The target is a mannose-6-phosphate isomerase type II C-terminal domain-containing protein from the Parcubacteria group.

Target sequence: MEHEIKKETRPWGEFVQYVFNEKCTVKIITVKKGEELSLQSHENRDELWVAIDNDLKVELDGREIFPKREDIVFIPRKSKHRLSAPNKKGRILEVSFGDFDEKDEIRYEDKYGRK

Starting antibody Fv: VH: QVQLTESGPGLVAPSQSLSITCTVSGFRIYVFEVHWVRQPPGKGLEWLVVIDFNDNKDYNSALKSRLSISKDNSKSQVFLKMNSLQTDDTAMYYCARMTGDDYWGQGTTLTVSS VL: DIELTQSPATLSVTPGDSVSLSCRASQSIYDFLHWYQQKSHESPRLLIKYASELESGIPSRFSGSGSGTDFTLSINSVETEDFGMYFCQQNWKVPYTFGGGTKLEIK

The two are predicted to dock like this:
Amino acid sequence: MEHEIKKETRPWGEFVQYVFNEKCTVKIITVKKGEELSLQSHENRDELWVAIDNDLKVELDGREIFPKREDIVFIPRKSKHRLSAPNKKGRILEVSFGDFDEKDEIRYEDKYGRK
Amino acid sequence: QVQLTESGPGLVAPSQSLSITCTVSGFRIYVFEVHWVRQPPGKGLEWLVVIDFNDNKDYNSALKSRLSISKDNSKSQVFLKMNSLQTDDTAMYYCARMTGDDYWGQGTTLTVSS
Amino acid sequence: DIELTQSPATLSVTPGDSVSLSCRASQSIYDFLHWYQQKSHESPRLLIKYASELESGIPSRFSGSGSGTDFTLSINSVETEDFGMYFCQQNWKVPYTFGGGTKLEIK
């Protein structure tokens, strides 16, 4: 079903809920200045990216997106995506929903010669 | 239950502007993007514009100078504007979510006529 | 922009016939090609995503194939409810584009 990603306001402030009671794998990806990941898709998992730093570039289904710190990018299964850091080193928090399998990816373009 | 509902003026004179609202329930527009697509009577589908979760936008290149899009996350509404309407802008206008699962509104008809 | 060319423009068939609809892309879009059905006065309905994945709730008589630039939607044993318009759509690059459509009509 739909993942429960939401923003909540309270008298004391606010919070953003990324995951609610479901299996996931969470990691931070750091991309060096001028580098990029492969353009890829995942057959069997959805992902949520949360920008830790500004100045990241995200390609998603043919679109170019430049998230600000704390912006989210939802990446459904099969969606074509790539993370890059064109101007300076940057970090993203990646939530991968469900079971993570590193072999669950299709690569379309890879700066380092992988496919 | 996911629902998208378009509302607009129905009939507009040439050279005027279009303003259409898409009201969304069942998903959050600060998580998923919303697209606009139109269909002239008896013709095919034409993708117009998308607004994503963080207000990034991409436009049909032929219509870019006449289109604008915005949203109000708290009202769960997306607003399409198109300037300098001509009779060939007469069409059914749909809002849709195309990321992940596919959901379309029922559409709203715009007629551009004097 | 990526052009999608659908052929034929019209298919006239008898229920029970099997048919194939063609969609060709002006450049490679890998498998980022989707098929929609649209009946009169209705919104488009997704049938096949990513060239060959049958959408949930769609009858198994529909199938899709192809990759790169040449794609096919197949309907095995057409039923009366299948008559209408069929559009292909790509989401490999912005602007997203649709084919011109194929009308499936009763003979």
């Amino acid at each position: 079903m739909e993942h429960e990603i939401k923003k909540e306001t309270r008298p004391w402030g606010e919070f953003v809920q990324y995951v609610f009671n479901e299996k996931c794998t969470v990691k931070i990806i750091t991309v060096k200045k001028g580098e990029e990941l492969s353009l890829q898709s995942h057959e069997n998992r959805d992902e949520l990216w949360v920008a830790i730093d500004n100045d990241l570039k995200v390609e998603l289904d043919g679109r170019e997106i430049f998230p600000k710190r704390e912006d989210i990018v939802f990446i459904p299964r099969k969606s074509k995506h790539r993370l890059s850091a064109p101007n300076k080193k940057g970090r993203i928090l990646e939530v991968s929903f469900g079971d993570f399998d590193e072999k669950d990816e299709i690569r379309y373009e890879d700066k380092y010669g992988r496919k | 239950q996911v629902q998208l509902t378009e509302s607009g003026p129905g009939l507009v004179a040439p050279s005027q502007s279009l303003s259409i609202t898409c009201t969304v329930s069942g998903f959050r527009i600060y998580v998923f993007e919303v697209h606009w697509v139109r269909q002239p009577p008896g013709k095919g589908l034409e993708w117009l514009v998308v607004i994503d979760f963080n207000d990034n936008k991409d436009y049909n290149s032929a219509l870019k100078s006449r289109l604008s899009i915005s949203k109000d996350n708290s009202k769960s509404q997306v607003f399409l504007k198109m300037n300098s309407l001509q009779t060939d802008d007469t069409a059914m206008y749909y809002c849709a979510r195309m990321t992940g699962d596919d959901y379309w509104g029922q559409g709203t008809t715009l007629t551009v006529s004097s | 922009d990526i052009e999608l060319t659908q052929s034929p423009a019209t298919l006239s068939v008898t229920p029970g016939d099997s048919v194939s609809l063609s969609c060709r892309a002006s450049q490679s879009i890998y498998d980022f090609l989707h098929w929609y059905q649209q009946k009169s006065h209705e919104s488009p309905r997704l049938l096949i995503k990513y060239a060959s994945e049958l959408e949930s709730g769609i009858p198994s008589r529909f199938s899709g194939s192809g990759s790169g630039t040449d794609f096919t939607l197949s309907i095995n044993s057409v039923e009366t409810e299948d008559f209408g318009m069929y559009f292909c759509q790509q989401n490999w690059k912005v602007p997203y584009t649709f084919g011109g459509g194929t009308k499936l009509e009763i003979k």

All structures are computed models, and the outcomes drawn from them are predictions rather than measurements.

## Step 1: VH position 50

Changing VH valine 50 to glutamate (numbering is sequential along each chain) is predicted to be strongly deleterious. In the starting design, this CDR-H2 valine rests against target Arg63. Glutamate could in principle pair with the arginine, but the variant yields no reliable complex to inspect. A partly buried charge may cost more than such a pairing returns. The starting design remains the template, the design to which the next change is applied.

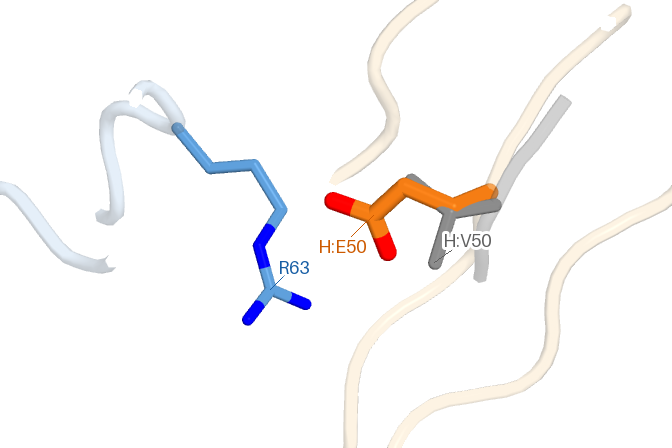
VH valine 50 to glutamate beside target Arg63, with the old side chain in gray, the new one in orange and the target in blue. In every panel, a dashed line is a polar contact in that particular model; some don't hold up in repeat predictions, and the text doesn't count them.

## Step 2: VH position 53 and VL position 94

With VH phenylalanine 53 changed to asparagine and VL valine 94 to leucine, the modelled interaction gets stronger. VH Asn53 replaces packing against target Ile72 and Val73 with a hydrogen bond to the Ile72 backbone, while VL Leu94 keeps the valine's contacts with target Gly62 and Arg63. Elsewhere, VL Glu53 gains a salt bridge to target Arg77, and VH Asp52 loses its bridge to Arg63. An amide plausibly suits the exposed strand backbone, although neither change can be credited separately. Both enter the template.

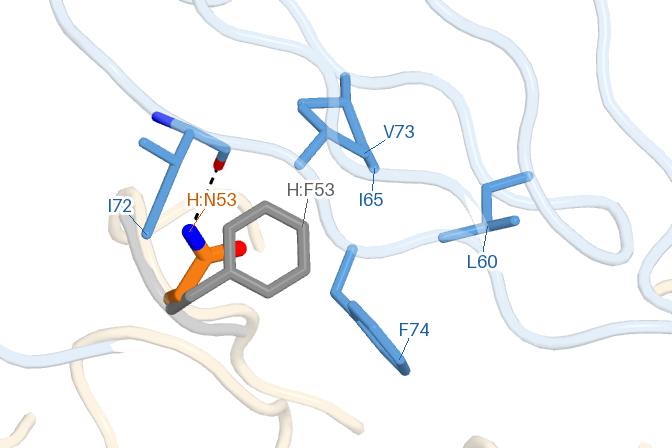
VH phenylalanine 53 to asparagine, with target Ile65, Ile72, Val73 and Phe74.

## Step 3: VH position 28

The change of VH arginine 28 to lysine is predicted to be neutral. The CDR-H1 arginine lies against target Lys6, whereas the lysine only grazes target Ile5. The original contact therefore seems to contribute little, and the template keeps its arginine.

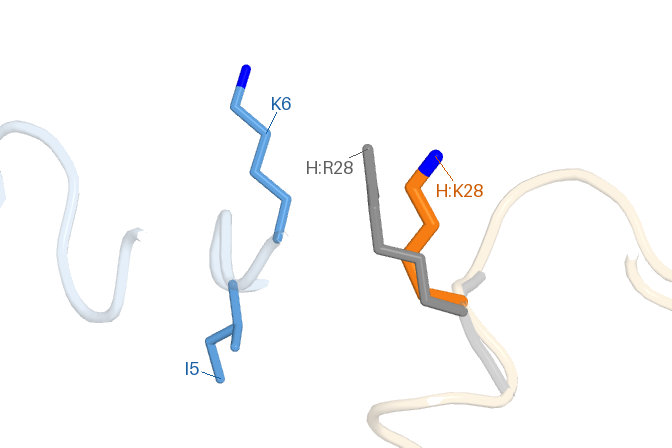
VH arginine 28 to lysine, near target Ile5 and Lys6.

## Step 4: VH positions 30 and 100

Changing VH tyrosine 30 to arginine and VH glycine 100 to proline is heavily disfavored by the calculation. In the template, the tyrosine lies along target Lys6 and Lys7 and hydrogen-bonds to the Lys7 backbone, while the glycine just reaches target Pro76. The variant cannot be placed with confidence. Arginine might be repelled by the lysines, or proline might distort CDR-H3, and neither is kept.

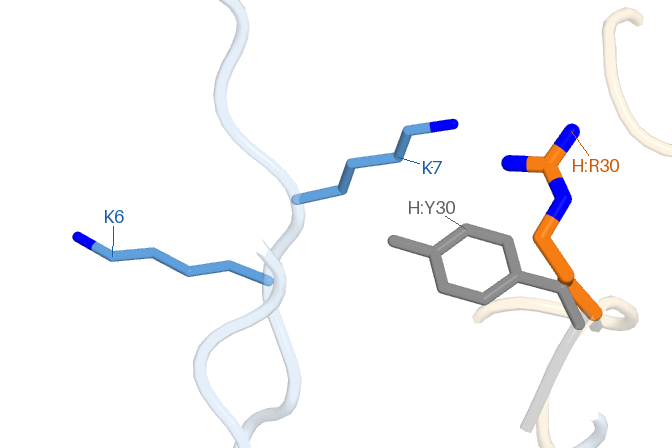
VH tyrosine 30 to arginine, with target Lys6 and Lys7.

## Step 5: VH positions 56 and 58

A variant combining VH asparagine 56 to arginine with VH aspartate 58 to asparagine comes out behind in the prediction. Position 56 leaves target Ile65 for Glu64 and Phe66, forming a salt bridge and a backbone hydrogen bond with Glu64. Position 58 stays marginal, and VH Asn54 loses its hydrogen bond to the target Ile72 backbone. The lost contacts, or the more positive charge near target Arg63, may outweigh the gains. The template is unchanged.

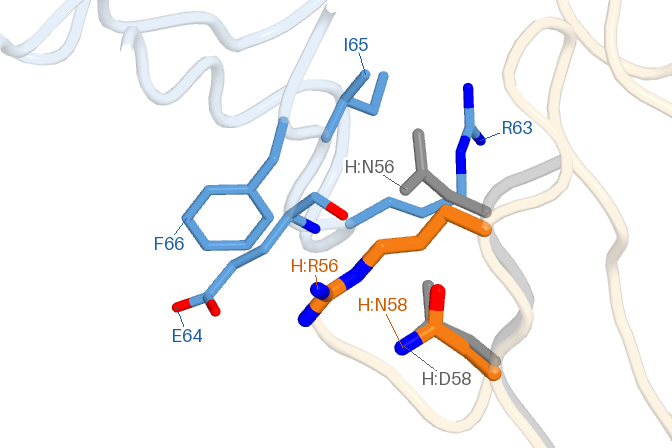
VH asparagine 56 to arginine and aspartate 58 to asparagine, alongside target Arg63 through Phe66.

## Step 6: VH position 53 and VL position 91

When VH asparagine 53 is changed to tyrosine and VL asparagine 91 to isoleucine, the Fv is predicted to bind much more weakly. The first change removes the amide that bonds to the target Ile72 backbone, and the second puts a nonpolar group near target Asp61. Without a dependable model of the complex, the cause remains unresolved. Both asparagines stay.

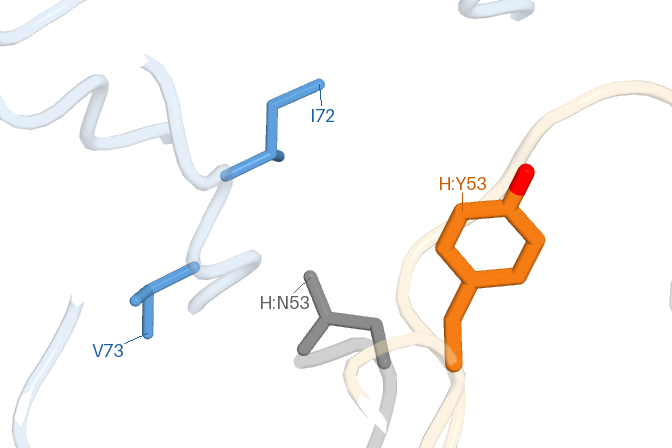
VH asparagine 53 to tyrosine, beside target Ile72 and Val73.

## Step 7: VH position 31

Changing VH valine 31 to leucine makes the modelled interaction much weaker. Valine contacts target Ile5 and Ile72, but leucine retains only Ile5, and VH Arg28 and Tyr30 both lose their packing against target Lys6. Since either side chain is hydrophobic, shape is the likely cause: the longer leucine may displace the surrounding loop. Valine is retained.

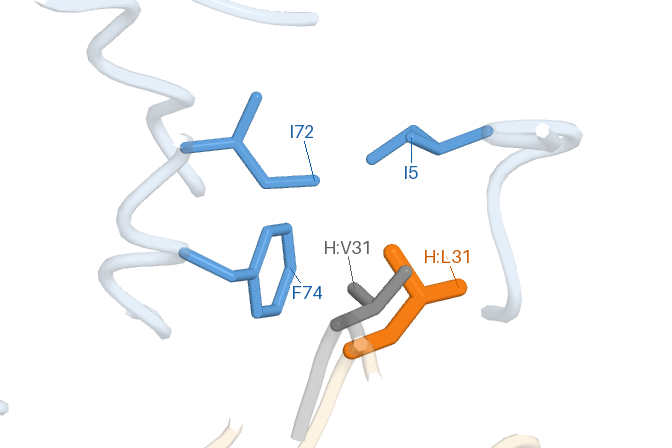
VH valine 31 to leucine, among target Ile5, Ile72 and Phe74.

## Step 8: VH positions 30 and 52

Together, VH tyrosine 30 to histidine and VH aspartate 52 to glycine come out level with the template in the prediction. Neither new residue holds a persistent contact, so the tyrosine's interactions with target Lys6 and Lys7 disappear, as does the aspartate's slight contact with target Arg63 and Ile65. VH Thr99 gains a hydrogen bond to Arg63. Losses and gains may offset each other, and the pair is not adopted.

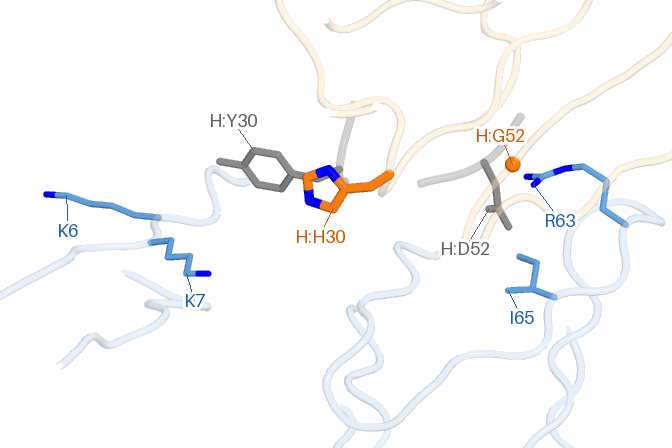
VH tyrosine 30 to histidine and aspartate 52 to glycine, with target Lys6, Lys7, Arg63 and Ile65.

## Step 9: VH position 28

Predicted binding is essentially unaltered by changing VH arginine 28 to serine. The short side chain gives up the contact with target Lys6. Nearby, VH Tyr30 loses its backbone hydrogen bond but meets target Val16 and Ile72, and VH Val31 reaches target Phe74. As in step 3, position 28 appears tolerant, and the template stands.

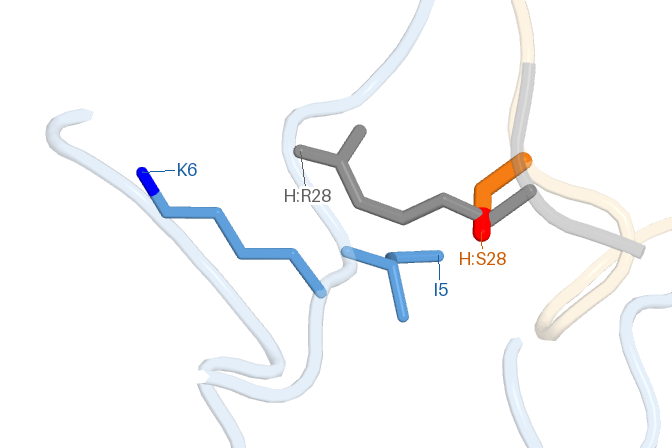
VH arginine 28 to serine, near target Ile5 and Lys6.

## Step 10: VH position 30

The calculation is indifferent to changing VH tyrosine 30 to lysine. The new residue leaves target Lys6 and Lys7 and merely brushes target Asp71. Neighboring CDR-H1 contacts are also lost, but VH Glu33 and Asp52 gain salt bridges to target Arg63, which may compensate. Tyrosine remains in the template.

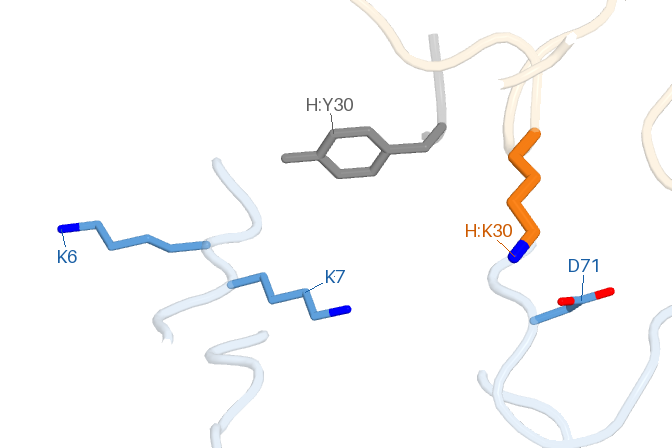
VH tyrosine 30 to lysine, with target Lys6, Lys7 and Asp71.

## Step 11: VH position 100

Changing VH glycine 100 to methionine is predicted to be deleterious. Methionine packs against target Phe74 and Pro76, where glycine scarcely reaches the proline, so the contacts alone do not explain the result. A long, flexible side chain may be costly to accommodate here. The change is discarded.

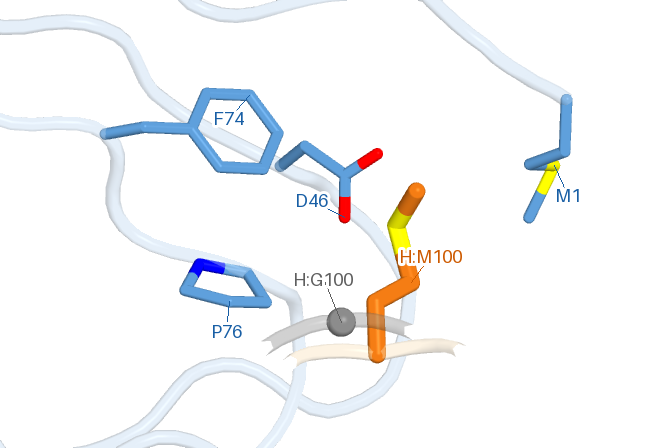
VH glycine 100 to methionine, among target Met1, Asp46, Phe74 and Pro76.

## Step 12: VH position 100

The change of VH glycine 100 to alanine is favored by the calculation. Its methyl group settles against target Pro76, taking over a contact from VH Thr99. Set beside the methionine result, this suggests a site suited to a small nonpolar group, and alanine may also restrain the loop more than glycine does. VH Ala100 joins the template.

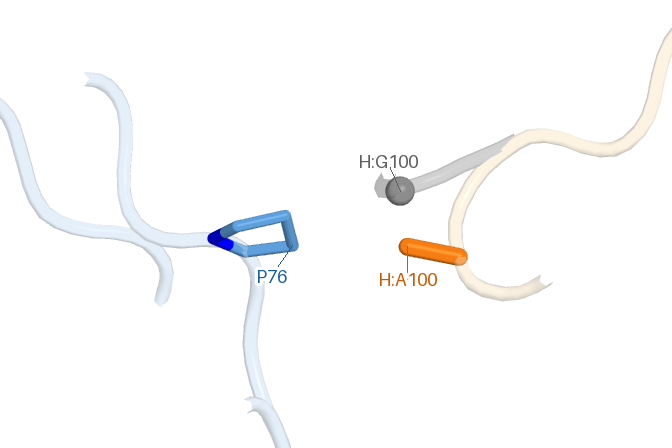
VH glycine 100 to alanine, beside target Pro76.

## Step 13: VL position 32

With VL phenylalanine 32 changed to tyrosine, the Fv is predicted to bind more weakly. The ring still contacts target Lys80 and Tyr108, and the residue now hydrogen-bonds to Tyr108 and the target Lys78 backbone. Lys78 also switches its salt bridge from VL Glu53 to VL Asp31. The contacts give no clear explanation, though the new bonds may not repay stripping water from the hydroxyl. Phenylalanine stays.

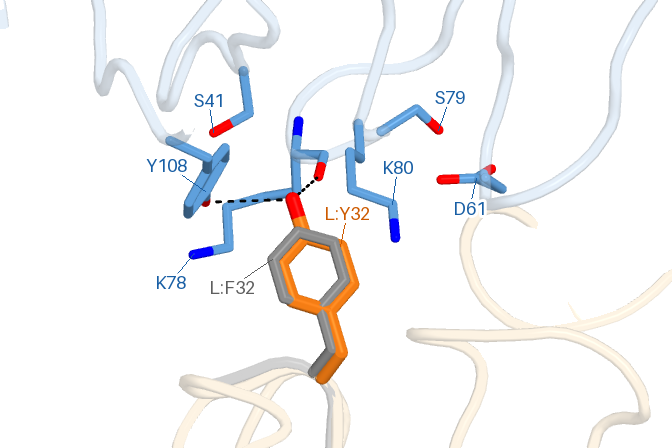
VL phenylalanine 32 to tyrosine, with target residues including Lys78, Lys80 and Tyr108.

## Step 14: VH position 52

Changing VH aspartate 52 to glutamate is predicted to be beneficial. Aspartate only skims target Arg63 and Ile65, whereas glutamate packs against both and forms a salt bridge with the arginine. VH Glu33 also pairs with Arg63, and VH Asn54 moves its backbone hydrogen bond from target Ile72 to Phe66. Because the charge is unchanged, the extra reach of one methylene is the probable cause. VH Glu52 is carried forward.

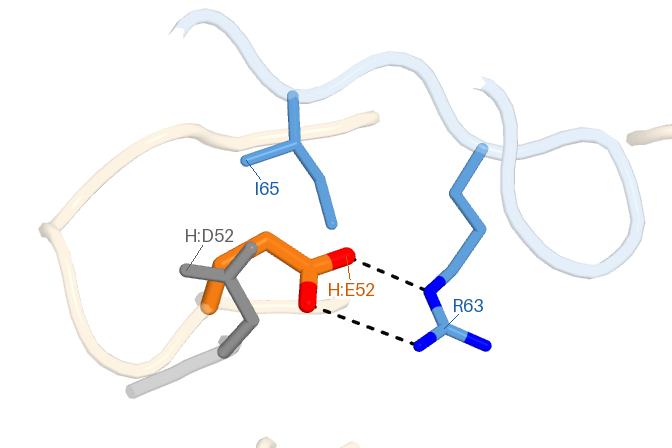
VH aspartate 52 to glutamate, with target Arg63 and Ile65.

## Step 15: VH position 53 and VL position 53

The combination of VH asparagine 53 to isoleucine and VL glutamate 53 to aspartate falls far behind in the prediction. VH Ile53 contacts target Ile65 and Val73 but forfeits the hydrogen bond to the Ile72 backbone. The shorter VL Asp53 keeps the salt bridge to target Lys78 and loses that to Arg77. CDR-H1 also loosens at target Lys6 and Lys7. Either change could be responsible, and neither is retained.

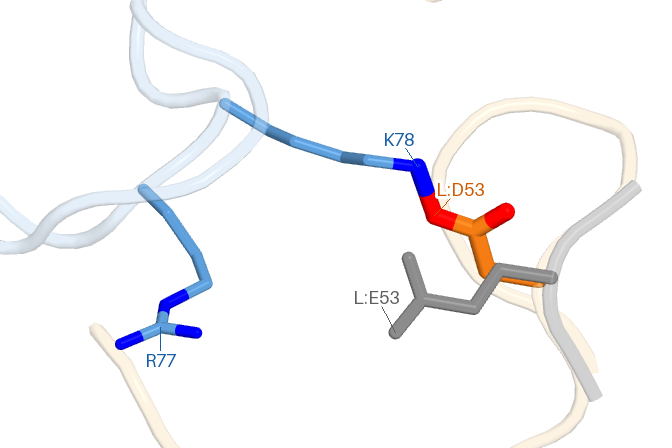
VL glutamate 53 to aspartate, near target Arg77 and Lys78.

## Step 16: VH positions 32 and 56

Changing VH phenylalanine 32 to leucine and VH asparagine 56 to leucine greatly weakens the modelled interaction. VH Leu32 loses the ring's contact with target Phe74. VH Leu56 rests on target Glu64 and Phe66, giving up the asparagine's packing with Ile65 and its hydrogen bond to the Phe66 backbone. The Fv shifts, bringing VH Ile29 against target Ile5 through Lys7. One or both original residues may therefore help set its orientation, and the template keeps both.

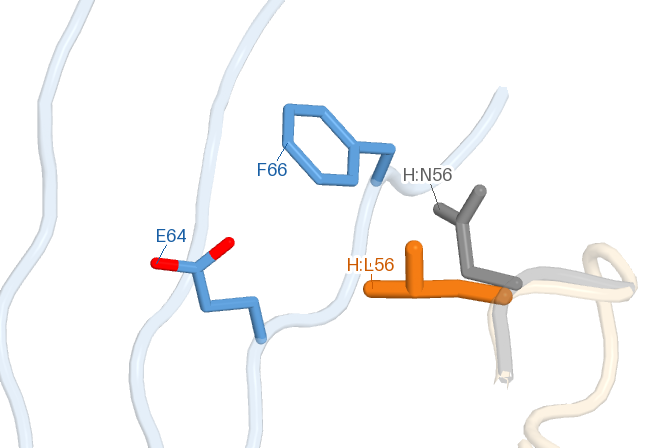
VH asparagine 56 to leucine beside target Glu64 and Phe66, with the previous binder superimposed on the new pose.

## Step 17: VH position 30

Made alone, the change of VH tyrosine 30 to histidine is disfavored by the calculation. Histidine sustains neither the packing against target Lys6 and Lys7 nor the backbone hydrogen bond, and VH Glu33 loses its salt bridge to target Arg63. In steps 8 and 10, removing the tyrosine coincides with new bonds to Arg63, so the absence of such compensation may explain the difference. Tyrosine is kept.

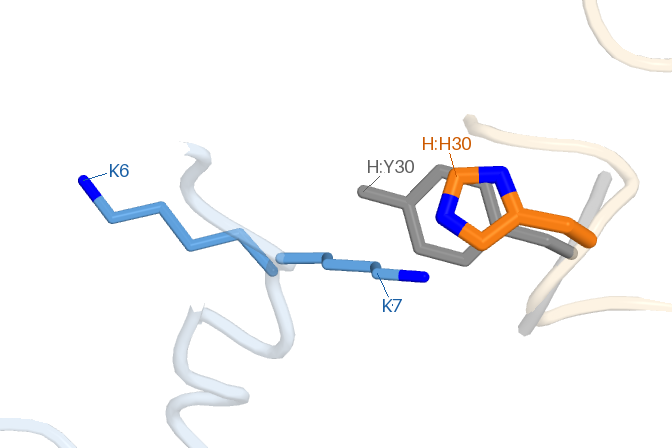
VH tyrosine 30 to histidine, with target Lys6 and Lys7.

## The resulting design and the target's preferences

The best design is the template from step 14, carrying VH Glu52, Asn53 and Ala100 and VL Leu94. Its interface is modelled with confidence, and it is predicted to bind far more tightly than the starting Fv.

Final sequence: VH: QVQLTESGPGLVAPSQSLSITCTVSGFRIYVFEVHWVRQPPGKGLEWLVVIENNDNKDYNSALKSRLSISKDNSKSQVFLKMNSLQTDDTAMYYCARMTADDYWGQGTTLTVSS VL: DIELTQSPATLSVTPGDSVSLSCRASQSIYDFLHWYQQKSHESPRLLIKYASELESGIPSRFSGSGSGTDFTLSINSVETEDFGMYFCQQNWKLPYTFGGGTKLEIK

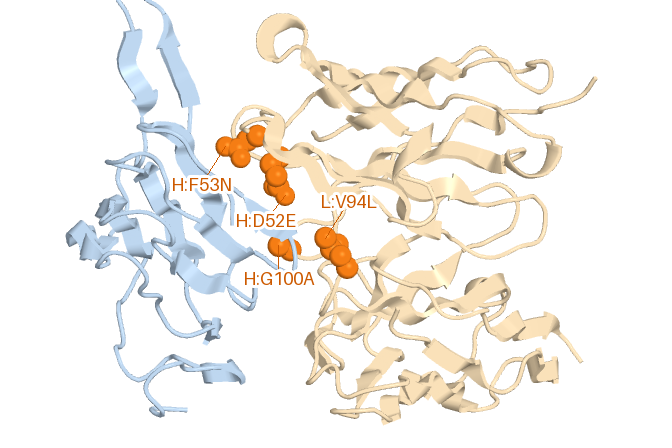
The final complex, with the target in pale blue, the binder in pale orange and the side chains that differ from the start as orange spheres.

The predictions favor acidic side chains long enough to reach the target's basic residues: VH Glu33 and Glu52 at target Arg63, and probably VL Glu53 at target Arg77 and Lys78. VH position 50, although also beside Arg63, prefers valine to glutamate. Along the target backbone at Phe66 and Ile72, the favored design presents hydrogen-bonding asparagines at VH 53, 54 and 56, though none is tested in isolation.

Nonpolar contacts appear to depend on size, with valine favored at VH 31 against target Ile5 and Ile72, and alanine at VH 100 against target Pro76. Aromatic residues complete the modelled interface: VH Tyr30 on target Lys6 and Lys7, VH Phe32 on target Phe74, and VL Phe32 and the untested VL Trp92 on target Lys80 and Tyr108. VH position 28 tolerates both lysine and serine. The predictions argue against longer side chains at VH 31 and 100 and against a hydroxyl on the ring at VL 32, even where such a change adds contacts.